Interviewer: The target is a bacterial DUF4468 domain-containing protein, or possibly one domain of it, paired with an 84-residue minibinder.

Target sequence: MNRFYLYNIIALSSGLLNCQVNWHEGNMNKLANFNVNVVVDGLEGTVSSEWIQSKIVEELDEYKIQSSENIEYPLLRILLMGKSMIEVPGTYYIIEFSVIHHSVTIEEYSESFTYNEQINKFRVSKLYEHQSIGYSNNEHLRERLLTALDGHMSLFISQWFADNPRRQY

Starting binder: SELKDALLEVLEIAETDDQPEIVEKAEEYTEEYAADEEAGLFFKLMLNTFAGVDDPDILRERLKFVKKRIKKFLRRRFPDALDQ

Here is the predicted structure of the unmutated complex.
């Protein structure tokens, strides 16, 4: 089956016409467990960080993507920020999903250093990011936030699926 | 209504576990609905979900994700589509 090859050809052709680059493809290969962290700032009256975290963990579990509070696992950070403007009744909001983990450069991987210097070569890097901005009046704010969160979650899970086409046990 | 019918068709295929047909339709509809930013992205997300998978058990798990997302898309954009 040539589905993957045809998809990549179509995507490359579109990217050449639109000059788009998707830097995070493949970065989540073999990352099967995430430390989930949700930050809500300016939206506390509309959504709870604890409620959002529980929904994200529940959805990850549904697709056998594990989660734990172990800081040694890759960090899946969900950021929801909101701000009201004086001139317009309603709230502007930003939603970001990101994966943060340790990485090495190709140069550092070449191993010309001592054991202790290897430990100091690990960098904290962003392996995945998707951000969106929206606006809603207060009446529809919760509904729009939850719809946007669901869209972000769908994009994250689909990218994790593409990065992990086989079981990684 | 054409998009509505396309989503309902893909949902029916997914519920019968016809894996080759659902991939074929996702490829077709990604191109057909490319001008509809939301729909085009959704069908590309479907293709992405199945990329590189050849284990039937893994594919069945991925179909569960796609079915849930089709139903959510239908409920949001065509609220009466799932009443029957």
């Amino acid at each position: 089956m040539n589905r993957f090859y045809l998809y990549n050809i179509i995507a490359l052709s579109s990217g050449l016409l639109n000059c788009q680059v998707n830097w995070h493809e493949g970065n989540m290969n073999k990352l099967a467990n995430f430390n989930v962290n949700v930050v809500v700032d300016g939206l506390e009256g509309t959504v709870s960080s604890e409620w959002i975290q529980s929904k994200i963990v529940e959805e990850l579990d549904e697709y056998k993507i594990q989660s734990s509070e172990n800081i040694e696992y890759p960090l899946l950070r969900i950021l929801l920020m909101g701000k009201s403007m004086i001139e317009v009744p309603g709230t502007y909001y930003i939603i970001e999903f990101s994966v943060i983990h340790h990485s090495v450069t190709i140069e550092e991987y070449s191993e010309s250093f001592t054991y202790n210097e290897q430990i100091n070569k690990f960098r904290v890097s962003k392996l995945y990011e998707h951000q969106s901005i929206g606006y809603s009046n207060n009446e529809h704010l919760r509904e729009r936030l939850l719809t946007a969160l669901d869209g972000h979650m769908s994009l994250f899970i689909s990218q994790w699926f593409a990065d992990n086409p086989r079981r990684q046990y | 209504s054409e998009l509505k019918d396309a989503l309902l068709e893909v949902l029916e295929i997914a519920e019968t576990d016809d894996q080759p047909e659902i991939v074929e339709k996702a490829e077709e509809y990604t191109e057909e609905y490319a001008a509809d930013e939301e729909a085009g992205l959704f069908f590309k997300l479907m293709l992405n979900t199945f990329a590189g998978v050849d284990d039937p058990d893994i594919l069945r798990e991925r179909l569960k994700f796609v079915k849930k997302r089709i139903k959510k898309f239908l409920r949001r954009r065509f609220p009466d589509a799932l009443d029957q």

Where is the site?

Designer: Mainly on the target's helices, around E59 to Y63 and L146 to A162, and its C-terminal loop. The binder approaches with helices 3 and 4. Every structure and binding outcome here is computed, and none is measured.

Interviewer: With the starting binder as the baseline, does its E27N and K44F variant bind more tightly?

Designer: No, predicted binding is far weaker, with no reliable placement on the target. Neither E27 in helix 2 nor K44 in helix 3 has a steady partner beforehand, so the contacts don't explain it.

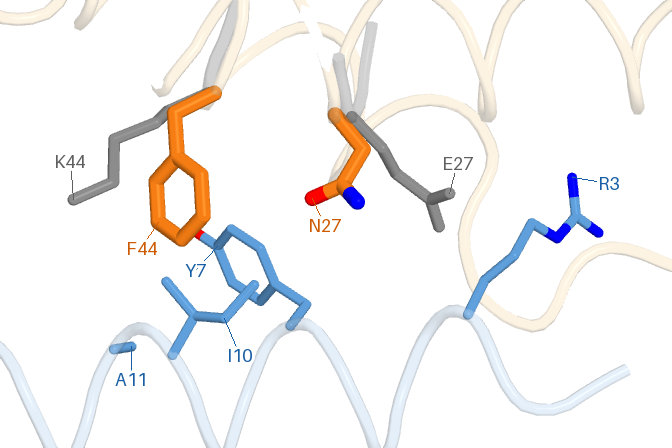
K44F and E27N overlaid on the baseline's pose near target Y7 and I10, with old side chains gray, new ones orange and target residues blue. Here and below, any dashes link polar atoms that lie close in one sampled model; the discussion ignores those that don't recur across predictions.

Interviewer: Suppose E61N and R62K are introduced into helix 4. What happens?

Designer: Binding would probably weaken greatly, and the pose becomes uncertain. Baseline E61 forms a salt bridge with target R167, while R62 hydrogen-bonds to the backbone of target F161 and N164. Asparagine lacks the charge and lysine lacks arginine's broad bonding head, so either could loosen that grip.

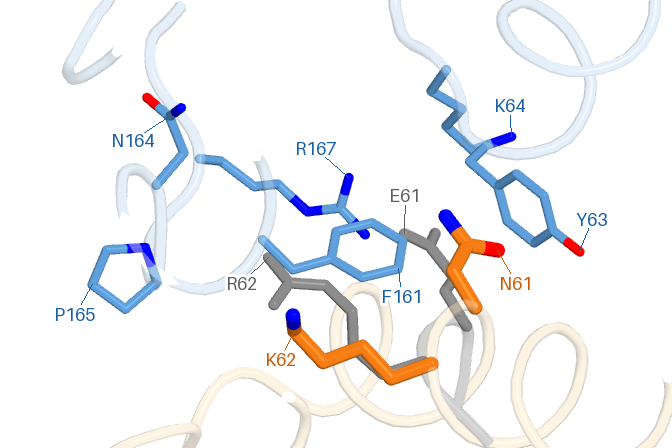
E61N and R62K overlaid on the baseline's pose beside target F161, N164 and R167.

Interviewer: Do L47Y and K64E strengthen or weaken the complex?

Designer: They weaken it, by prediction. Position 47 makes no steady contact either way. Binder K64 hydrogen-bonds to the backbone of target E62 and rests on Y63, and glutamate does neither, perhaps repelled by that acidic patch.

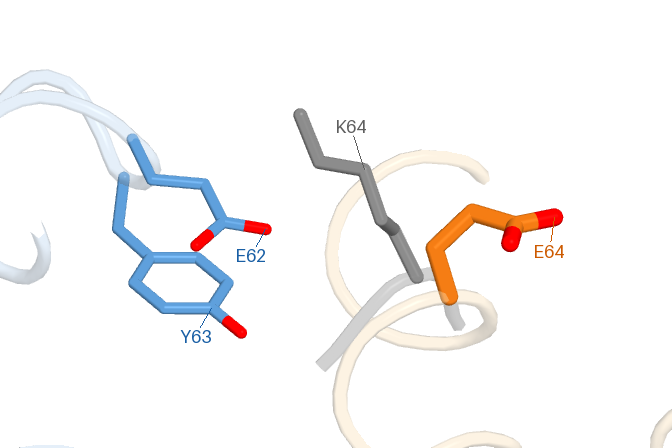
K64E beside target E62 and Y63.

Interviewer: Tell me what L45S and T49A, in helix 3, do to affinity.

Designer: They raise predicted affinity and become the baseline. Like leucine, S45 lies against target S154 and L155, and its backbone now hydrogen-bonds to S158. A49 gives up threonine's packing on target F161. The pose shifts, bringing binder L41 onto target H130 and I58 onto Q168. Smaller side chains may let the helix settle better, though neither mutation is isolated.

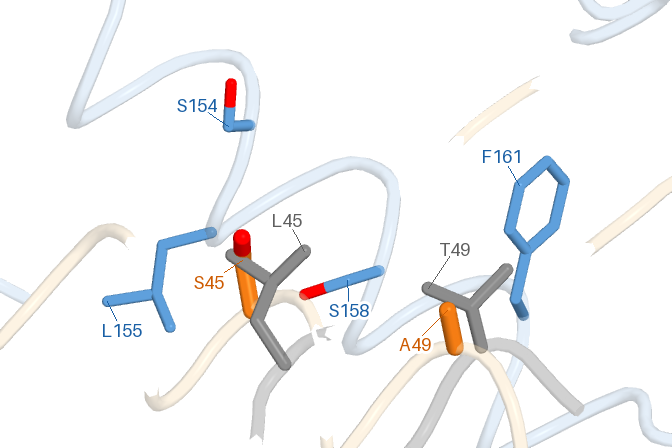
L45S and T49A with target S154, L155, S158 and F161.

Interviewer: True or false: E38D and R60E change binding very little.

Designer: True, as modelled, so the baseline stays. In helix 3, both E38 and the shorter aspartate merely graze target T147 and A148. Position 60 has no steady partner with either charge.

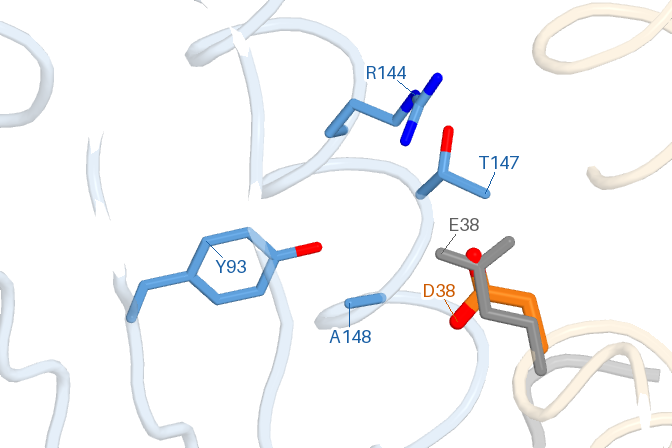
E38D near target Y93, R144, T147 and A148.

Interviewer: Do S45L and F65H improve complementarity?

Designer: No, computed binding worsens sharply, leaving no dependable pose. F65, in helix 4, sits among target Y63, S154, I157, S158 and F161, a largely hydrophobic patch that probably suits polar histidine poorly. Restoring leucine at 45 may also undo the earlier gain.

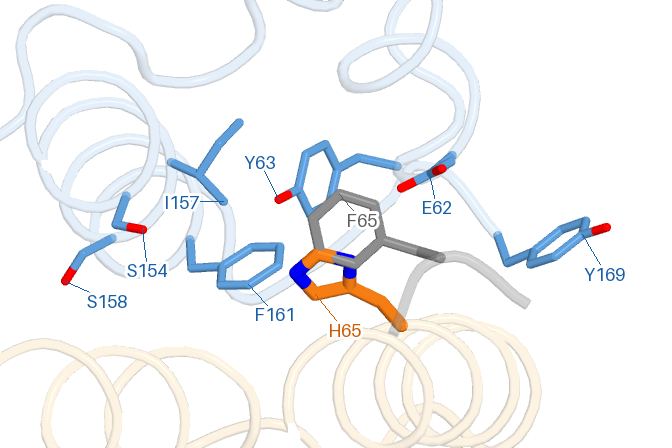
F65H among target Y63, I157 and F161.

Interviewer: Does the variant with I13L, A35G, E38D and D54E bind more tightly?

Designer: Yes, it is predicted to, and all four carry forward. D38 now nestles against target T147, while position 13 in helix 1 and loop positions 35 and 54 have no steady partners. E38D brought no gain alongside R60E, so the contacts don't settle the cause.

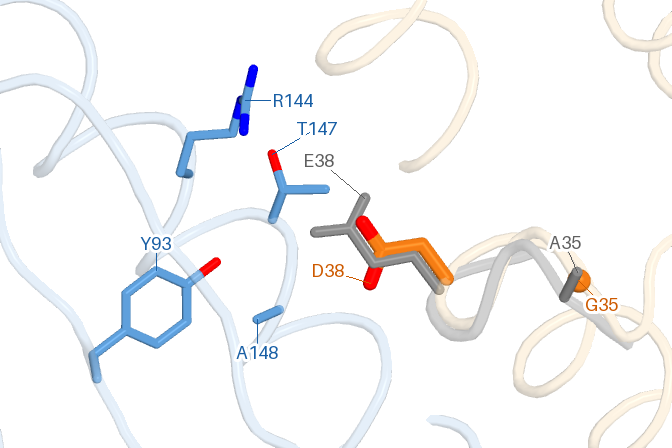
E38D and A35G with target R144, T147 and A148.

Interviewer: Suppose N48K and K72E go in.

Designer: Binding would likely fall a long way. In helix 3, K48 trades asparagine's hydrogen bond to target S158 for one to Q159 and a salt bridge with target E25. In helix 4, E72 loses lysine's salt bridges with target E59 and D150. Putting an acid between acids plausibly outweighs the new contacts.

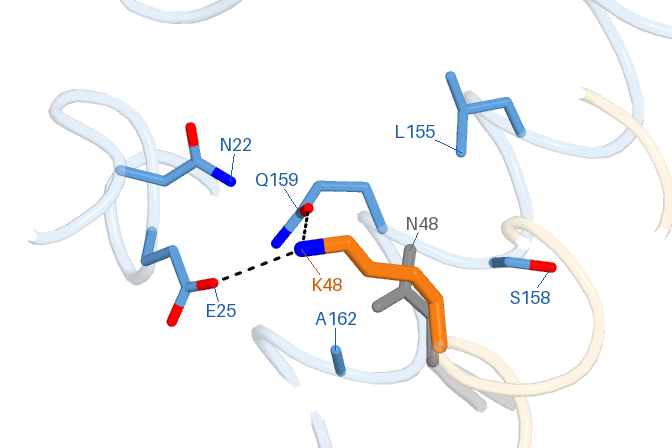
N48K with target E25, L155, S158 and Q159.

Interviewer: Do V53E and R69A strengthen or weaken the complex?

Designer: They weaken the modelled complex greatly. Loop position 53 only brushes the target either way. R69, in helix 4, pairs with target E59 and hydrogen-bonds to S154 and the D150 backbone, whereas alanine scarcely reaches S154. Losing all polar bonding there is the likelier cause.

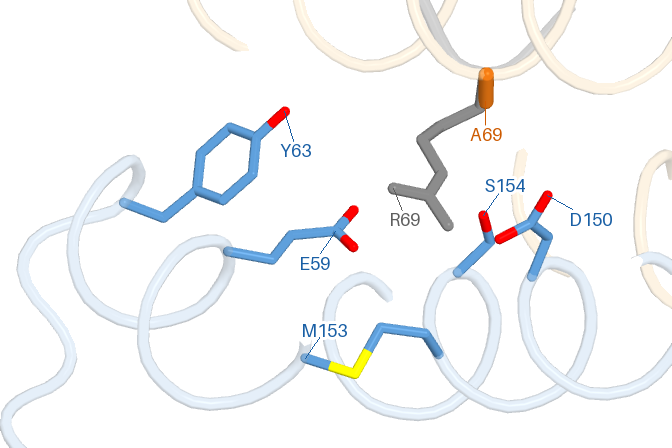
R69A facing target E59, D150 and S154.

Interviewer: Tell me what E61F and F65Y do to affinity.

Designer: They lower predicted affinity steeply. F61 lies against target F161, Q168 and Y169 but loses glutamate's hydrogen bonds with Y169. Y65 keeps the hydrophobic partners, yet swaps packing on target S154 and S158 for a hydrogen bond to the S154 backbone. Its hydroxyl may disturb a snug fit.

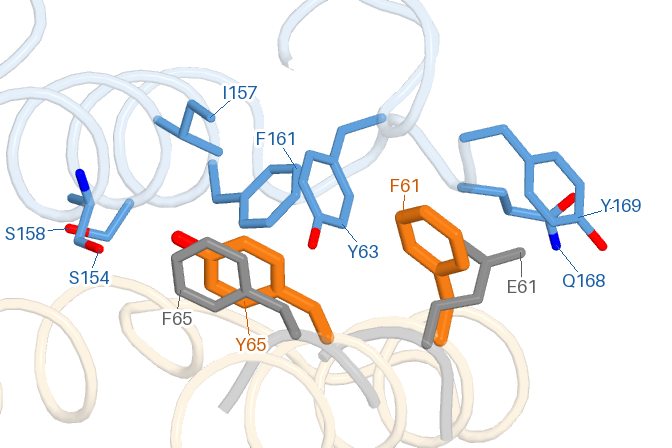
F65Y and E61F with target S154, F161, Q168 and Y169.

Interviewer: True or false: L41W and N48F change binding very little.

Designer: False; predicted binding deteriorates badly, and no convincing pose remains. On helix 3, L41 leans on target H130 and N48 hydrogen-bonds to S158. Large rings may crowd this face, and phenylalanine cannot make that bond.

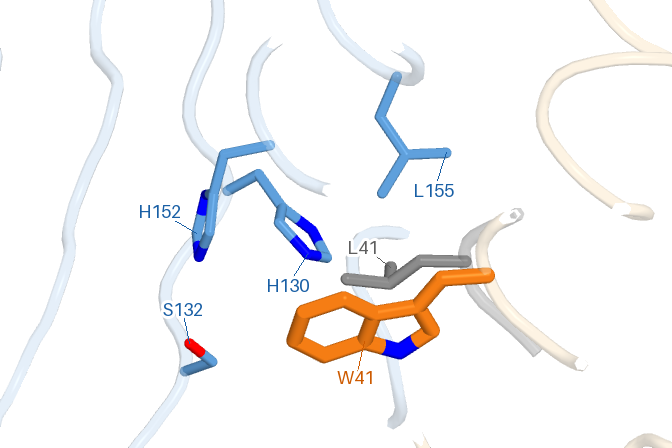
L41W near target H130, S132, H152 and L155.

Interviewer: Do F65Y and R76E improve complementarity?

Designer: No, computed binding is much worse. Y65 rearranges its contacts as before. R76, in helix 4, lies across target L146 and T147 and pairs with D150, whereas glutamate loses that packing and faces D150 with a like charge. Either mutation could be responsible.

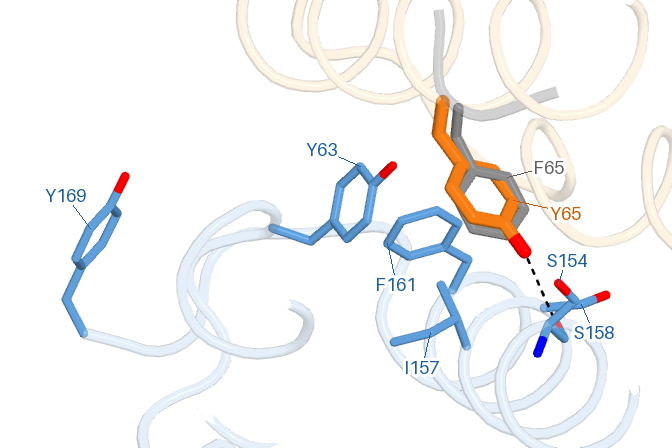
F65Y among target Y63, S154, I157 and F161.

Interviewer: Does the E37R and F65E variant bind more tightly?

Designer: No, it is expected to bind far more weakly, and its placement is unresolved. E37, in helix 3, normally touches target S132. The stronger suspect is F65E, which would put a charge against target I157 and F161.

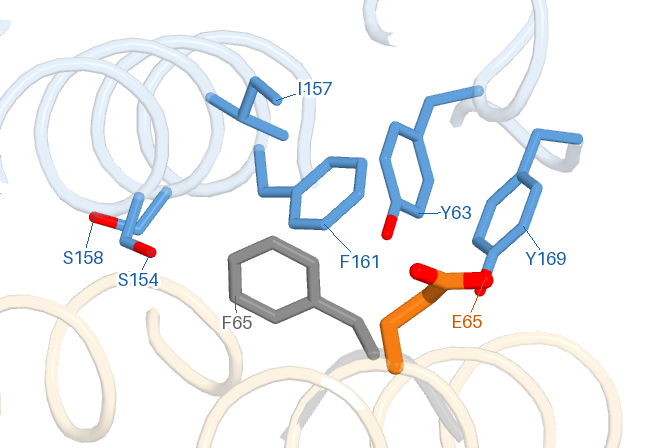
F65E overlaid on the baseline's pose beside target Y63, I157 and F161.

Interviewer: Suppose S45N, D57P, E61K and R69S are introduced.

Designer: Binding would probably drop severely, with no trustworthy pose. Asparagine adds bulk against target S154, and proline could distort helix 4 where D57 skims target Q168. K61 reverses the charge beside target Y169, and S69 is probably too short for arginine's bonds. The effects can't be separated.

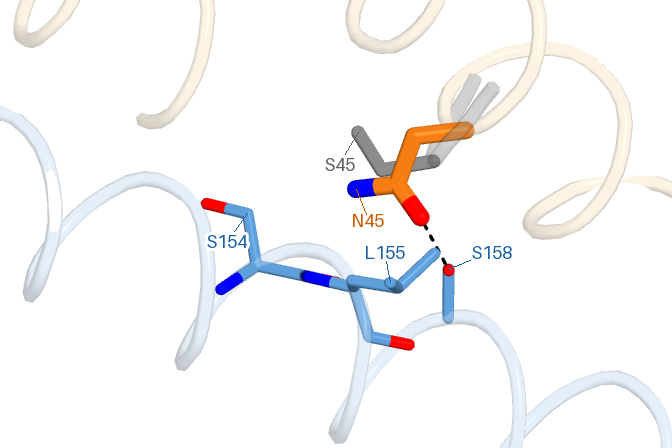
S45N near target S154, L155 and S158.

Interviewer: Do I22V and R69Q strengthen or weaken the complex?

Designer: They strengthen it in the prediction, making a new baseline. Position 22, in helix 2, stays off the interface. Q69 gives up the salt bridge with target E59 but keeps the S154 hydrogen bond and adds one to Y63. Binder F42 also settles onto target D150, G151 and S154. I infer that well-placed hydrogen bonds matter more at 69 than charge.

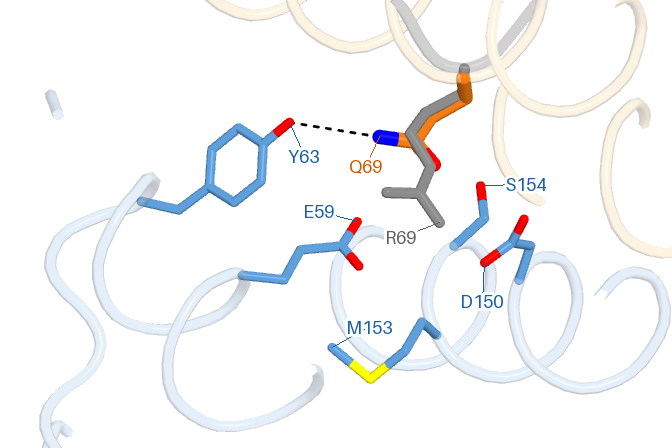
R69Q with target E59, Y63, D150 and S154.

Interviewer: Tell me what S45K and Q69Y do to affinity.

Designer: They lower predicted affinity. K45 keeps serine's hydrogen bond to target S154 and spreads onto L155 and S158, while Y69 bonds to target E59 instead of Y63 and S154. The pose shifts, and binder D38 leaves target T147 while L41 leaves H130 and G151. The added bulk may lever helix 3 away.

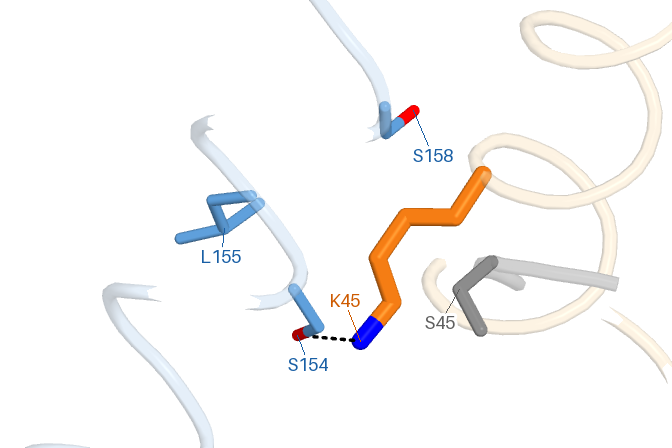
S45K against target S154, L155 and S158.

Interviewer: Which design comes out best overall?

Designer: The one carrying I13L, I22V, A35G, E38D, L45S, T49A, D54E and R69Q. It is predicted to bind far better than the start, with a confidently modelled interface.

Final binder: SELKDALLEVLELAETDDQPEVVEKAEEYTEEYAGDEDAGLFFKSMLNAFAGVEDPDILRERLKFVKKQIKKFLRRRFPDALDQ

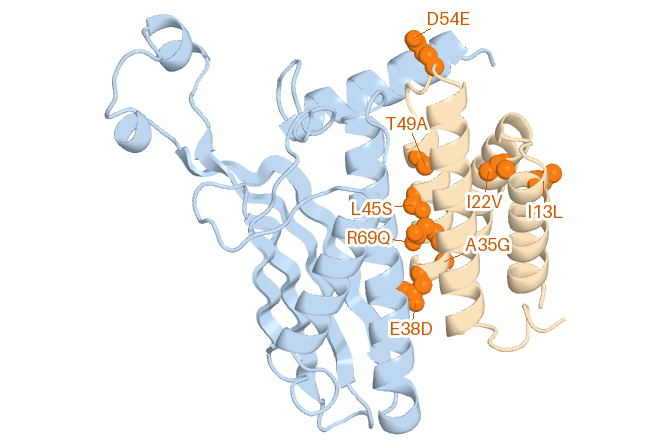
The final complex, with the target pale blue, the binder pale orange and side chains that differ from the start as orange spheres.

Interviewer: What does this target want from a binder?

Designer: With the caveat that mutations always came in groups, the predictions favor phenylalanine at binder position 65, against target Y63, I157 and F161. Beside it, they favor glutamine at 69, bonding to target Y63 and S154, and E61 and R62 holding the target's C-terminal loop. Positive side chains at 68, 72 and 76 meet the target's acidic E62, E59 and D150.

On helix 3, they favor small residues at 45 and 49, asparagine at 48 for target S158, and hydrophobic L41 and F42 around target G151. They disfavor added bulk at 41, 45 and 48, acids at 64, 72 and 76, very short side chains at 69, and polar replacements for F65, even tyrosine.